# Designing a minibinder against a DUF3892 domain

An arginine projects from a loop at one edge of the binding site on this target, a DUF3892 domain-containing protein from Eubacteriales. Two helices of a 67-residue minibinder face that loop and the neighbouring strand and helix. All structures and binding effects here come from computation, not measurement.

Target sequence: MRAIQIALKVGCRNSNCPVDIDTIYIKGERLDGFYKKETVYDYVRDHSRSIQVDLFPNPDLLPALTDTGEKYVVSAKDERSVDYLMRLPRA

Starting binder: NKVAEYEAKIVQIKADIEVIQASLAKALAKGDSPTNLELIRMYRNLLRNMRIELRQTKEKLAAARLQ

Predicted starting complex, target first:
Amino acid sequence: MRAIQIALKVGCRNSNCPVDIDTIYIKGERLDGFYKKETVYDYVRDHSRSIQVDLFPNPDLLPALTDTGEKYVVSAKDERSVDYLMRLPRA
Amino acid sequence: NKVAEYEAKIVQIKADIEVIQASLAKALAKGDSPTNLELIRMYRNLLRNMRIELRQTKEKLAAARLQ
């Protein structure tokens, strides 16, 4: 499955930080919809390498936690240290 | 050989259903937080779509066996 779009938290519209994602649009043959970042965290924690960013080189989504235990997801950093997930189209 | 391809696809879809059923059972045991309820809905959607895929593949297999 692929992550094809992101929506950021209210007031975070210009952020490049993955923790500021609110929802992610997941698309594949078996799933098509927006999911909260915490739901995507739980899914990829239990199903490793199941979701890639729909942007070359298509890195895997990985589970991540803040110091306070906030669940989110990351992928890989590009040449400017921006996560490929943050380069997806924004709703 | 279309028959062999559809037979292999059915085996794979059934294996995938069992994996997601196990994940759904774990989520159901965790309770009713809003994020856990969304995860439960996600697994139910996956299972619904895989069961449709399974039925459609079984129909294609039956048709291929009649050729």

Residues belong to the binder unless marked as the target's. Each mutant is compared with the parent, the best design so far.

## Mutant 1

Q: Determine whether predicted binding rises after Leu39 to Ile.

A: No, it falls. Both side chains pack from helix 2 against target Thr39 and Asp42, and Met42 gains contact with target Thr39. The contacts do not explain the loss, so Leu39 stays.

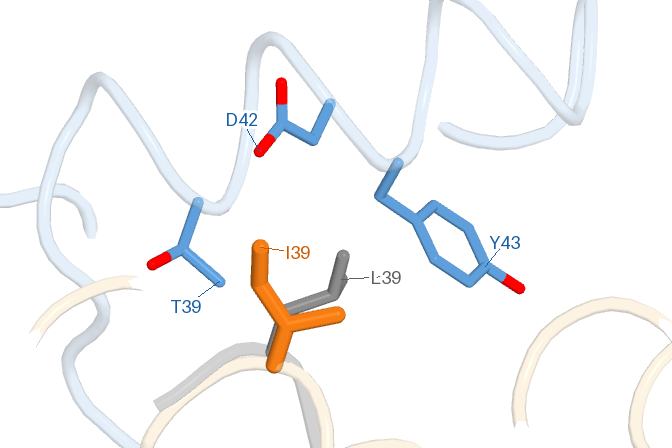
Leu39 to Ile beside target Thr39, Asp42 and Tyr43, with the old side chain gray, the new one orange and target residues blue. Each close-up shows one of several predicted models, with close polar atoms joined by dashes; the description keeps to bonds found in a majority of the models.

## Mutant 2

Q: If I introduce Ser23 to Gln, does predicted binding go down?

A: Yes, it drops. Glutamine keeps serine's hydrogen bond from helix 1 to target His47, but Thr35 loses target Glu38 and Leu39 loses target Thr39. The longer side chain may shift how the binder sits.

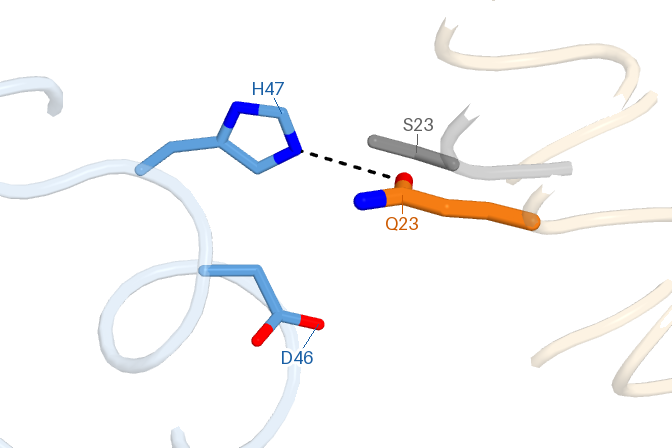
Ser23 to Gln, with target Asp46 and His47.

## Mutant 3

Q: Would Ser23 to Thr, Leu46 to Asp and Glu53 to Lys make the binder better?

A: Probably not; it looks far worse, with no reliable binding pose predicted. Leu46, on helix 2, packs against target Arg30, Leu31 and Tyr43, a largely greasy patch where aspartate would be costly to bury. Lysine replaces Glu53's salt bridge to target Arg30 with a like charge. Either could hurt, as could altering Ser23.

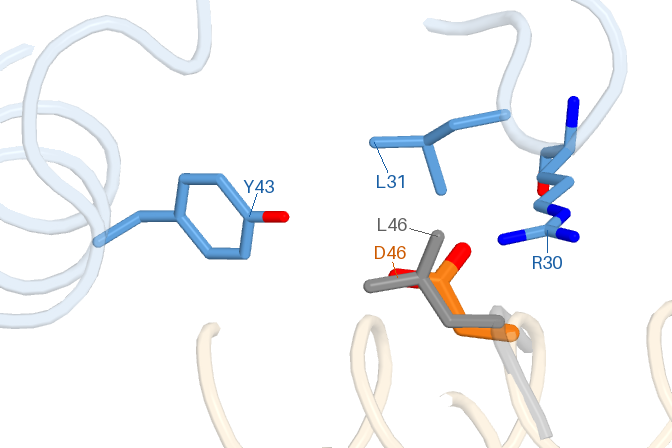
Leu46 to Asp, laid onto the parent's pose, with target Arg30, Leu31 and Tyr43.

## Mutant 4

Q: Determine whether predicted binding rises after Ser23 to Leu, Leu39 to Ile and Leu46 to Ile.

A: No, it falls sharply, and the pose becomes uncertain. Leu23 cannot make serine's hydrogen bond to target His47, and isoleucine branches near the backbone, which may fit position 46 poorly. Ile39 alone did less damage, so the other mutations probably contribute.

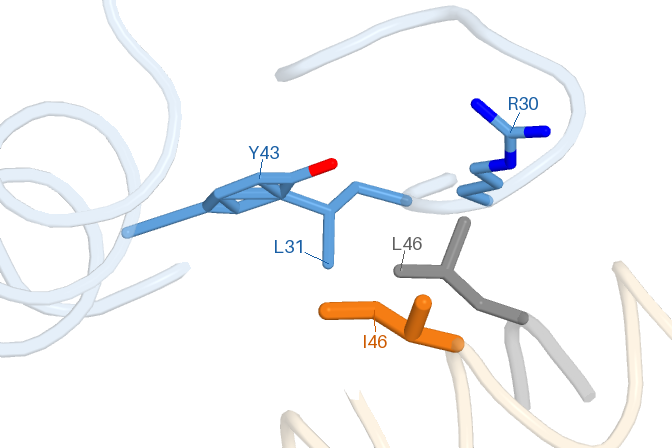
Leu46 to Ile, with target Arg30, Leu31 and Tyr43.

## Mutant 5

Q: If I introduce Asp16 to Ser and Leu46 to Arg, does predicted binding go down?

A: Yes, steeply, leaving no dependable pose. Serine cannot replace the salt bridge from Asp16, on helix 1, to target Arg30, and Arg46 would bring a positive charge beside that same arginine. Both changes plausibly make its surroundings less welcoming.

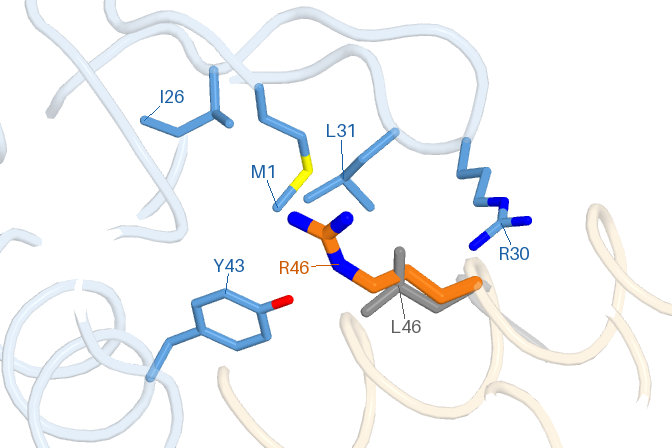
Leu46 to Arg, laid onto the parent's pose, with target Arg30, Leu31 and Tyr43.

## Mutant 6

Q: Would Val19 to Leu and Lys30 to Trp make the binder better?

A: Probably not; it looks worse. On helix 1, Val19 only grazes target His47, whereas leucine packs against it. Tryptophan removes Lys30's like-charge pairing with target Arg45 but finds no lasting contact. These changes sound helpful, so the contacts leave the decline unexplained.

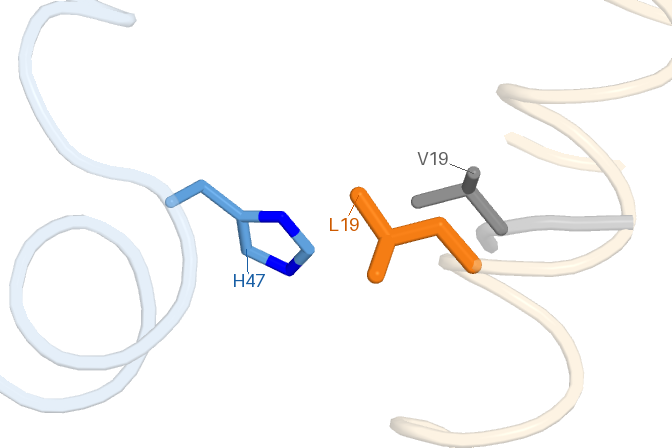
Val19 to Leu, with target His47.

## Mutant 7

Q: Determine whether predicted binding rises after Ser23 to His.

A: No, it declines. Histidine packs against target Asp46 and His47 but gives up the hydrogen bond to the latter. Since glutamine kept that bond and also fared worse, size may be the shared problem.

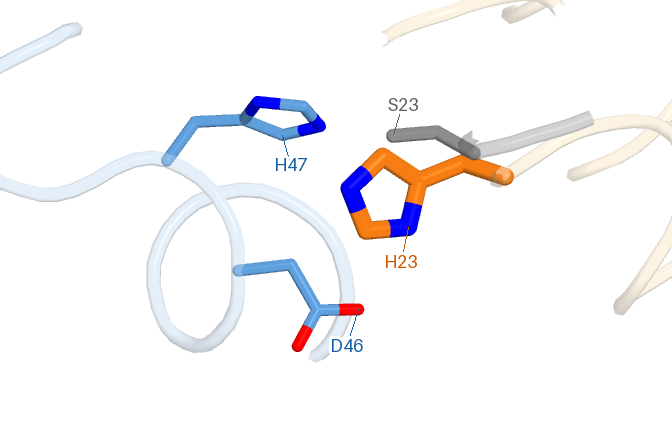
Ser23 to His, with target Asp46 and His47.

## Mutant 8

Q: If I introduce Leu39 to Ile and Asn49 to Ile, does predicted binding go down?

A: Yes, it plunges, and no convincing pose remains. Asn49, on helix 2, packs against target Arg30 and hydrogen-bonds to its backbone, a bond isoleucine's side chain cannot make. Ile39 alone kept a pose, which points to Ile49 for the additional damage.

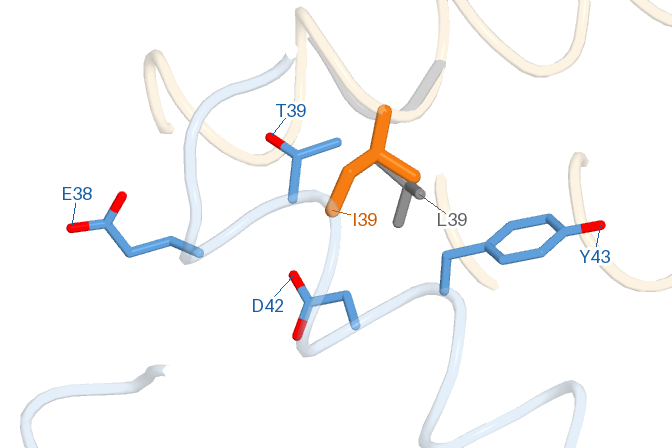
Leu39 to Ile, laid onto the parent's pose, with target Thr39, Asp42 and Tyr43.

## Mutant 9

Q: Would Ile13 to Leu, Lys30 to Glu and Leu39 to Gly make the binder better?

A: Probably not; it looks much worse and cannot be placed with confidence. Ile13 merely brushes target Arg30, and Glu30 could in principle complement target Arg45. Glycine removes the side chain that meets target Thr39 and Asp42 and tends to destabilize helices, making it a suspect, though an unproven one.

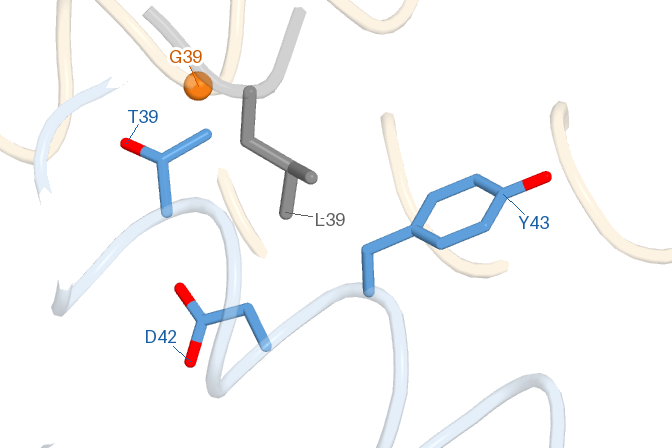
Leu39 to Gly, with target Thr39, Asp42 and Tyr43.

## Mutant 10

Q: Determine whether predicted binding rises after Ile20 to Val and Tyr43 to Arg.

A: No, it falls a long way, with no trustworthy pose. The binder's Tyr43, on helix 2, packs against target Tyr43 and His47 and hydrogen-bonds to the histidine, while Ile20 lightly touches both. Trading the ring for a flexible charge while shortening Ile20 may loosen this cluster.

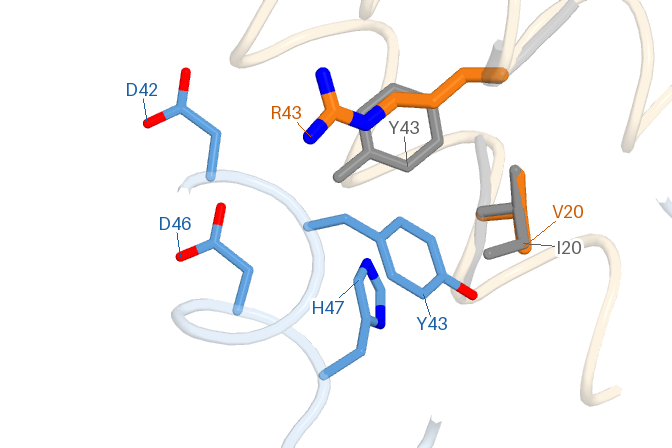
Tyr43 to Arg and Ile20 to Val, laid onto the parent's pose, with target Tyr43 and His47.

## Mutant 11

Q: If I introduce Leu39 to Met, does predicted binding go down?

A: Yes, it drops. Methionine keeps leucine's contacts with target Thr39 and Asp42 and also reaches target Tyr43. Touching more residues does not ensure a better design, and the cause of the loss is unclear.

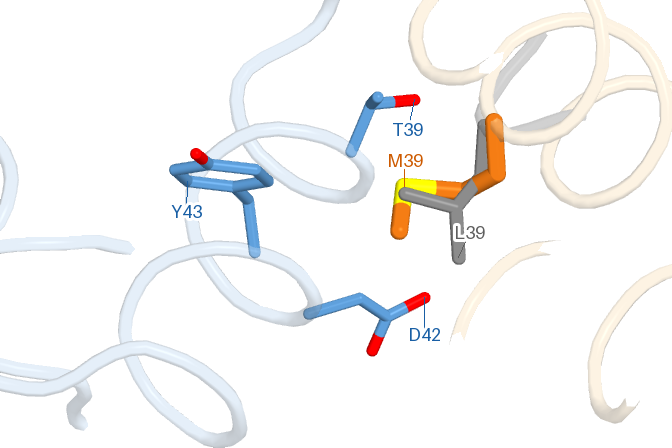
Leu39 to Met, with target Thr39, Asp42 and Tyr43.

## Mutant 12

Q: Would Glu53 to Phe make the binder better?

A: Probably not; it looks far worse, and the pose is no longer credible. Glu53, on helix 2, lies near the like-charged target Glu29 but forms a salt bridge with target Arg30. Phenylalanine removes both interactions, suggesting that the bridge outweighs the repulsion or that a ring suits this charged spot poorly.

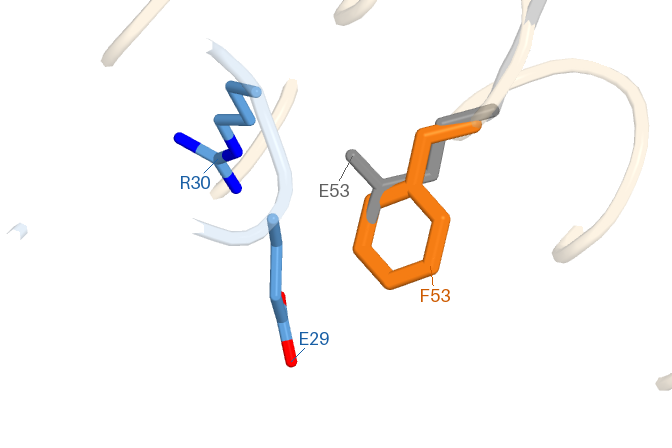
Glu53 to Phe, with target Glu29 and Arg30.

## Mutant 13

Q: Determine whether predicted binding rises after Glu38 to Arg and Gln56 to Arg.

A: Yes, it rises. On helix 2, Glu38 packs against target Tyr35, Lys36 and Thr39, hydrogen-bonding to the lysine's backbone and to the threonine. Arginine keeps only the packing on target Lys36, and neither residue at position 56 makes steady contact.

Elsewhere, Asn45 gains a hydrogen bond to target Tyr35 and Met42 reaches target Thr39, while Thr35 and Leu39 lose some packing. The new bond may help, but neither mutation can be credited alone. Both pass into the new parent.

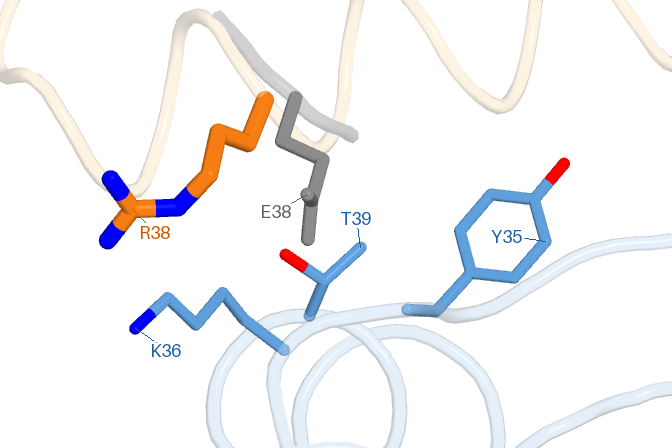
Glu38 to Arg, with target Tyr35, Lys36 and Thr39.

## Mutant 14

Q: If I introduce Leu46 to Met, does predicted binding go down?

A: No, it goes up, and Met46 is carried forward. It keeps leucine's packing on target Leu31 and Tyr43, although it loses target Arg30 and the binder's Tyr43 stops packing on target His47. With no contacts added, the gain may reflect a better fit for a flexible, unbranched, hydrophobic side chain.

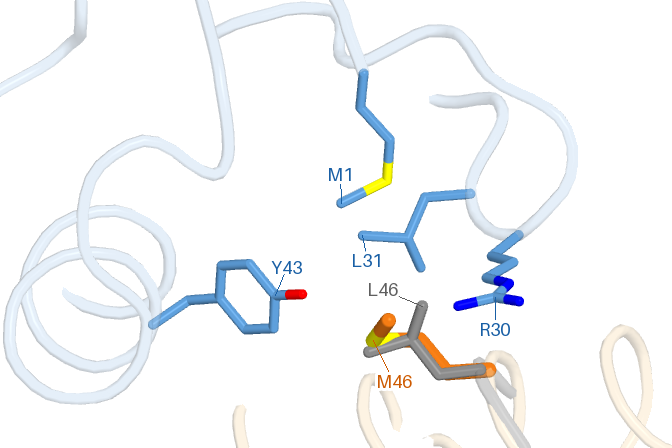
Leu46 to Met, with target Arg30, Leu31 and Tyr43.

## Mutant 15

Q: Would Ile13 to Asp, Leu39 to His and Met46 to Tyr make the binder better?

A: Probably not; it looks much worse, with no well-defined pose. A rigid tyrosine may crowd target Leu31 and Tyr43 where methionine fits. Asp13 near target Arg30 and His39 near target Asp42 also replace hydrophobic side chains with polar ones, so the blame cannot be assigned.

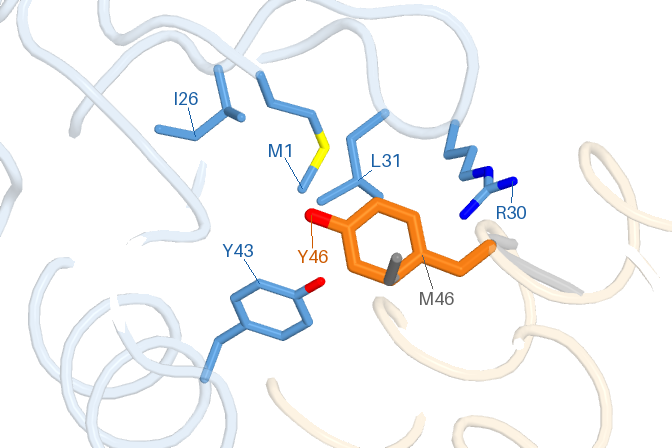
Met46 to Tyr, laid onto the parent's pose, with target Arg30, Leu31 and Tyr43.

## Mutant 16

Q: Determine whether predicted binding rises after Ala15 to Ile, Arg38 to Asp and Leu39 to Ala.

A: Yes, it rises. Where Arg38 only packs on target Lys36, aspartate also packs on target Tyr35 and restores the hydrogen bonds to the lysine's backbone and target Thr39. Ala39 gives up target Asp42 and just skims target Thr39. Position 15, on helix 1, still makes no steady contact.

Arg41 now hydrogen-bonds to the backbone of target Phe34 and packs on target Tyr35, and Thr35 regains target Glu38. Ser23's hydrogen bond, the packing between the two Tyr43 rings and Lys30's closeness to target Arg45 all disappear. Smaller side chains at 38 and 39 may let helix 2 settle against the target's strand, though no mutation is isolated. All three join the parent.

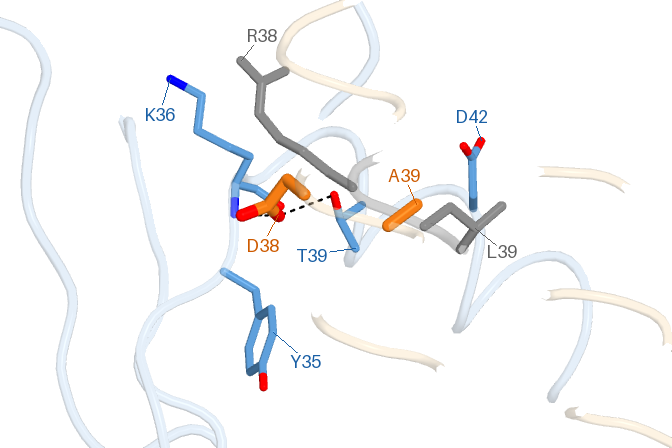
Arg38 to Asp and Leu39 to Ala, with target Tyr35, Lys36, Thr39 and Asp42.

## Mutant 17

Q: If I introduce Asn49 to Val and Met50 to Trp, does predicted binding go down?

A: Yes, it drops heavily, and the pose becomes unreliable. Both original residues pack on target Arg30. Valine, like isoleucine earlier, cannot make Asn49's hydrogen bond to that residue's backbone, and tryptophan may crowd the loop.

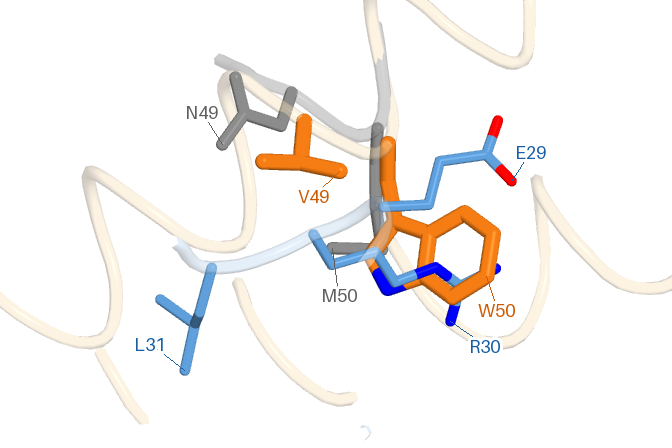
Asn49 to Val and Met50 to Trp, laid onto the parent's pose, with target Glu29, Arg30 and Leu31.

## What this target wants

The best design is mutant 16, predicted to bind far better than the start and with a confidently modelled interface. It carries Ala15 to Ile, Glu38 to Asp, Leu39 to Ala, Leu46 to Met and Gln56 to Arg.

Final binder: NKVAEYEAKIVQIKIDIEVIQASLAKALAKGDSPTNLDAIRMYRNMLRNMRIELRRTKEKLAAARLQ

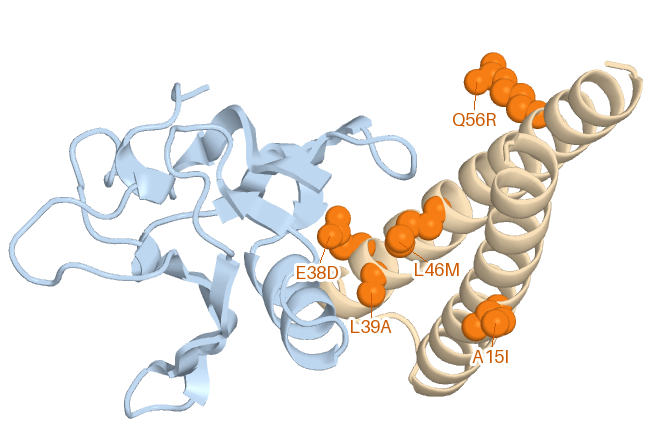
The whole final complex, with the target pale blue, the binder pale orange and side chains that differ from the start as orange spheres.

The predictions favor surrounding target Arg30 with acids at 16 and 53, a backbone-bonding asparagine at 49 and methionine packing from 50. Beside it, target Leu31 and Tyr43 suit flexible hydrophobic side chains, supplied by Met42 and Met46.

Along the target's strand, the favored design uses polar groups: Asp38 bonds to the backbone of target Lys36 and to target Thr39, Arg41 to the backbone of target Phe34, and Asn45 to target Tyr35. Alanine suffices at 39 in this combination.

The predictions disfavor larger residues at 23, isoleucine or methionine at 39, and hydrophobic replacements at 49 or 53. Charged, aromatic or beta-branched residues at 46 also look risky, as does losing Asp16 or the binder's Tyr43, although those changes appear only alongside other mutations.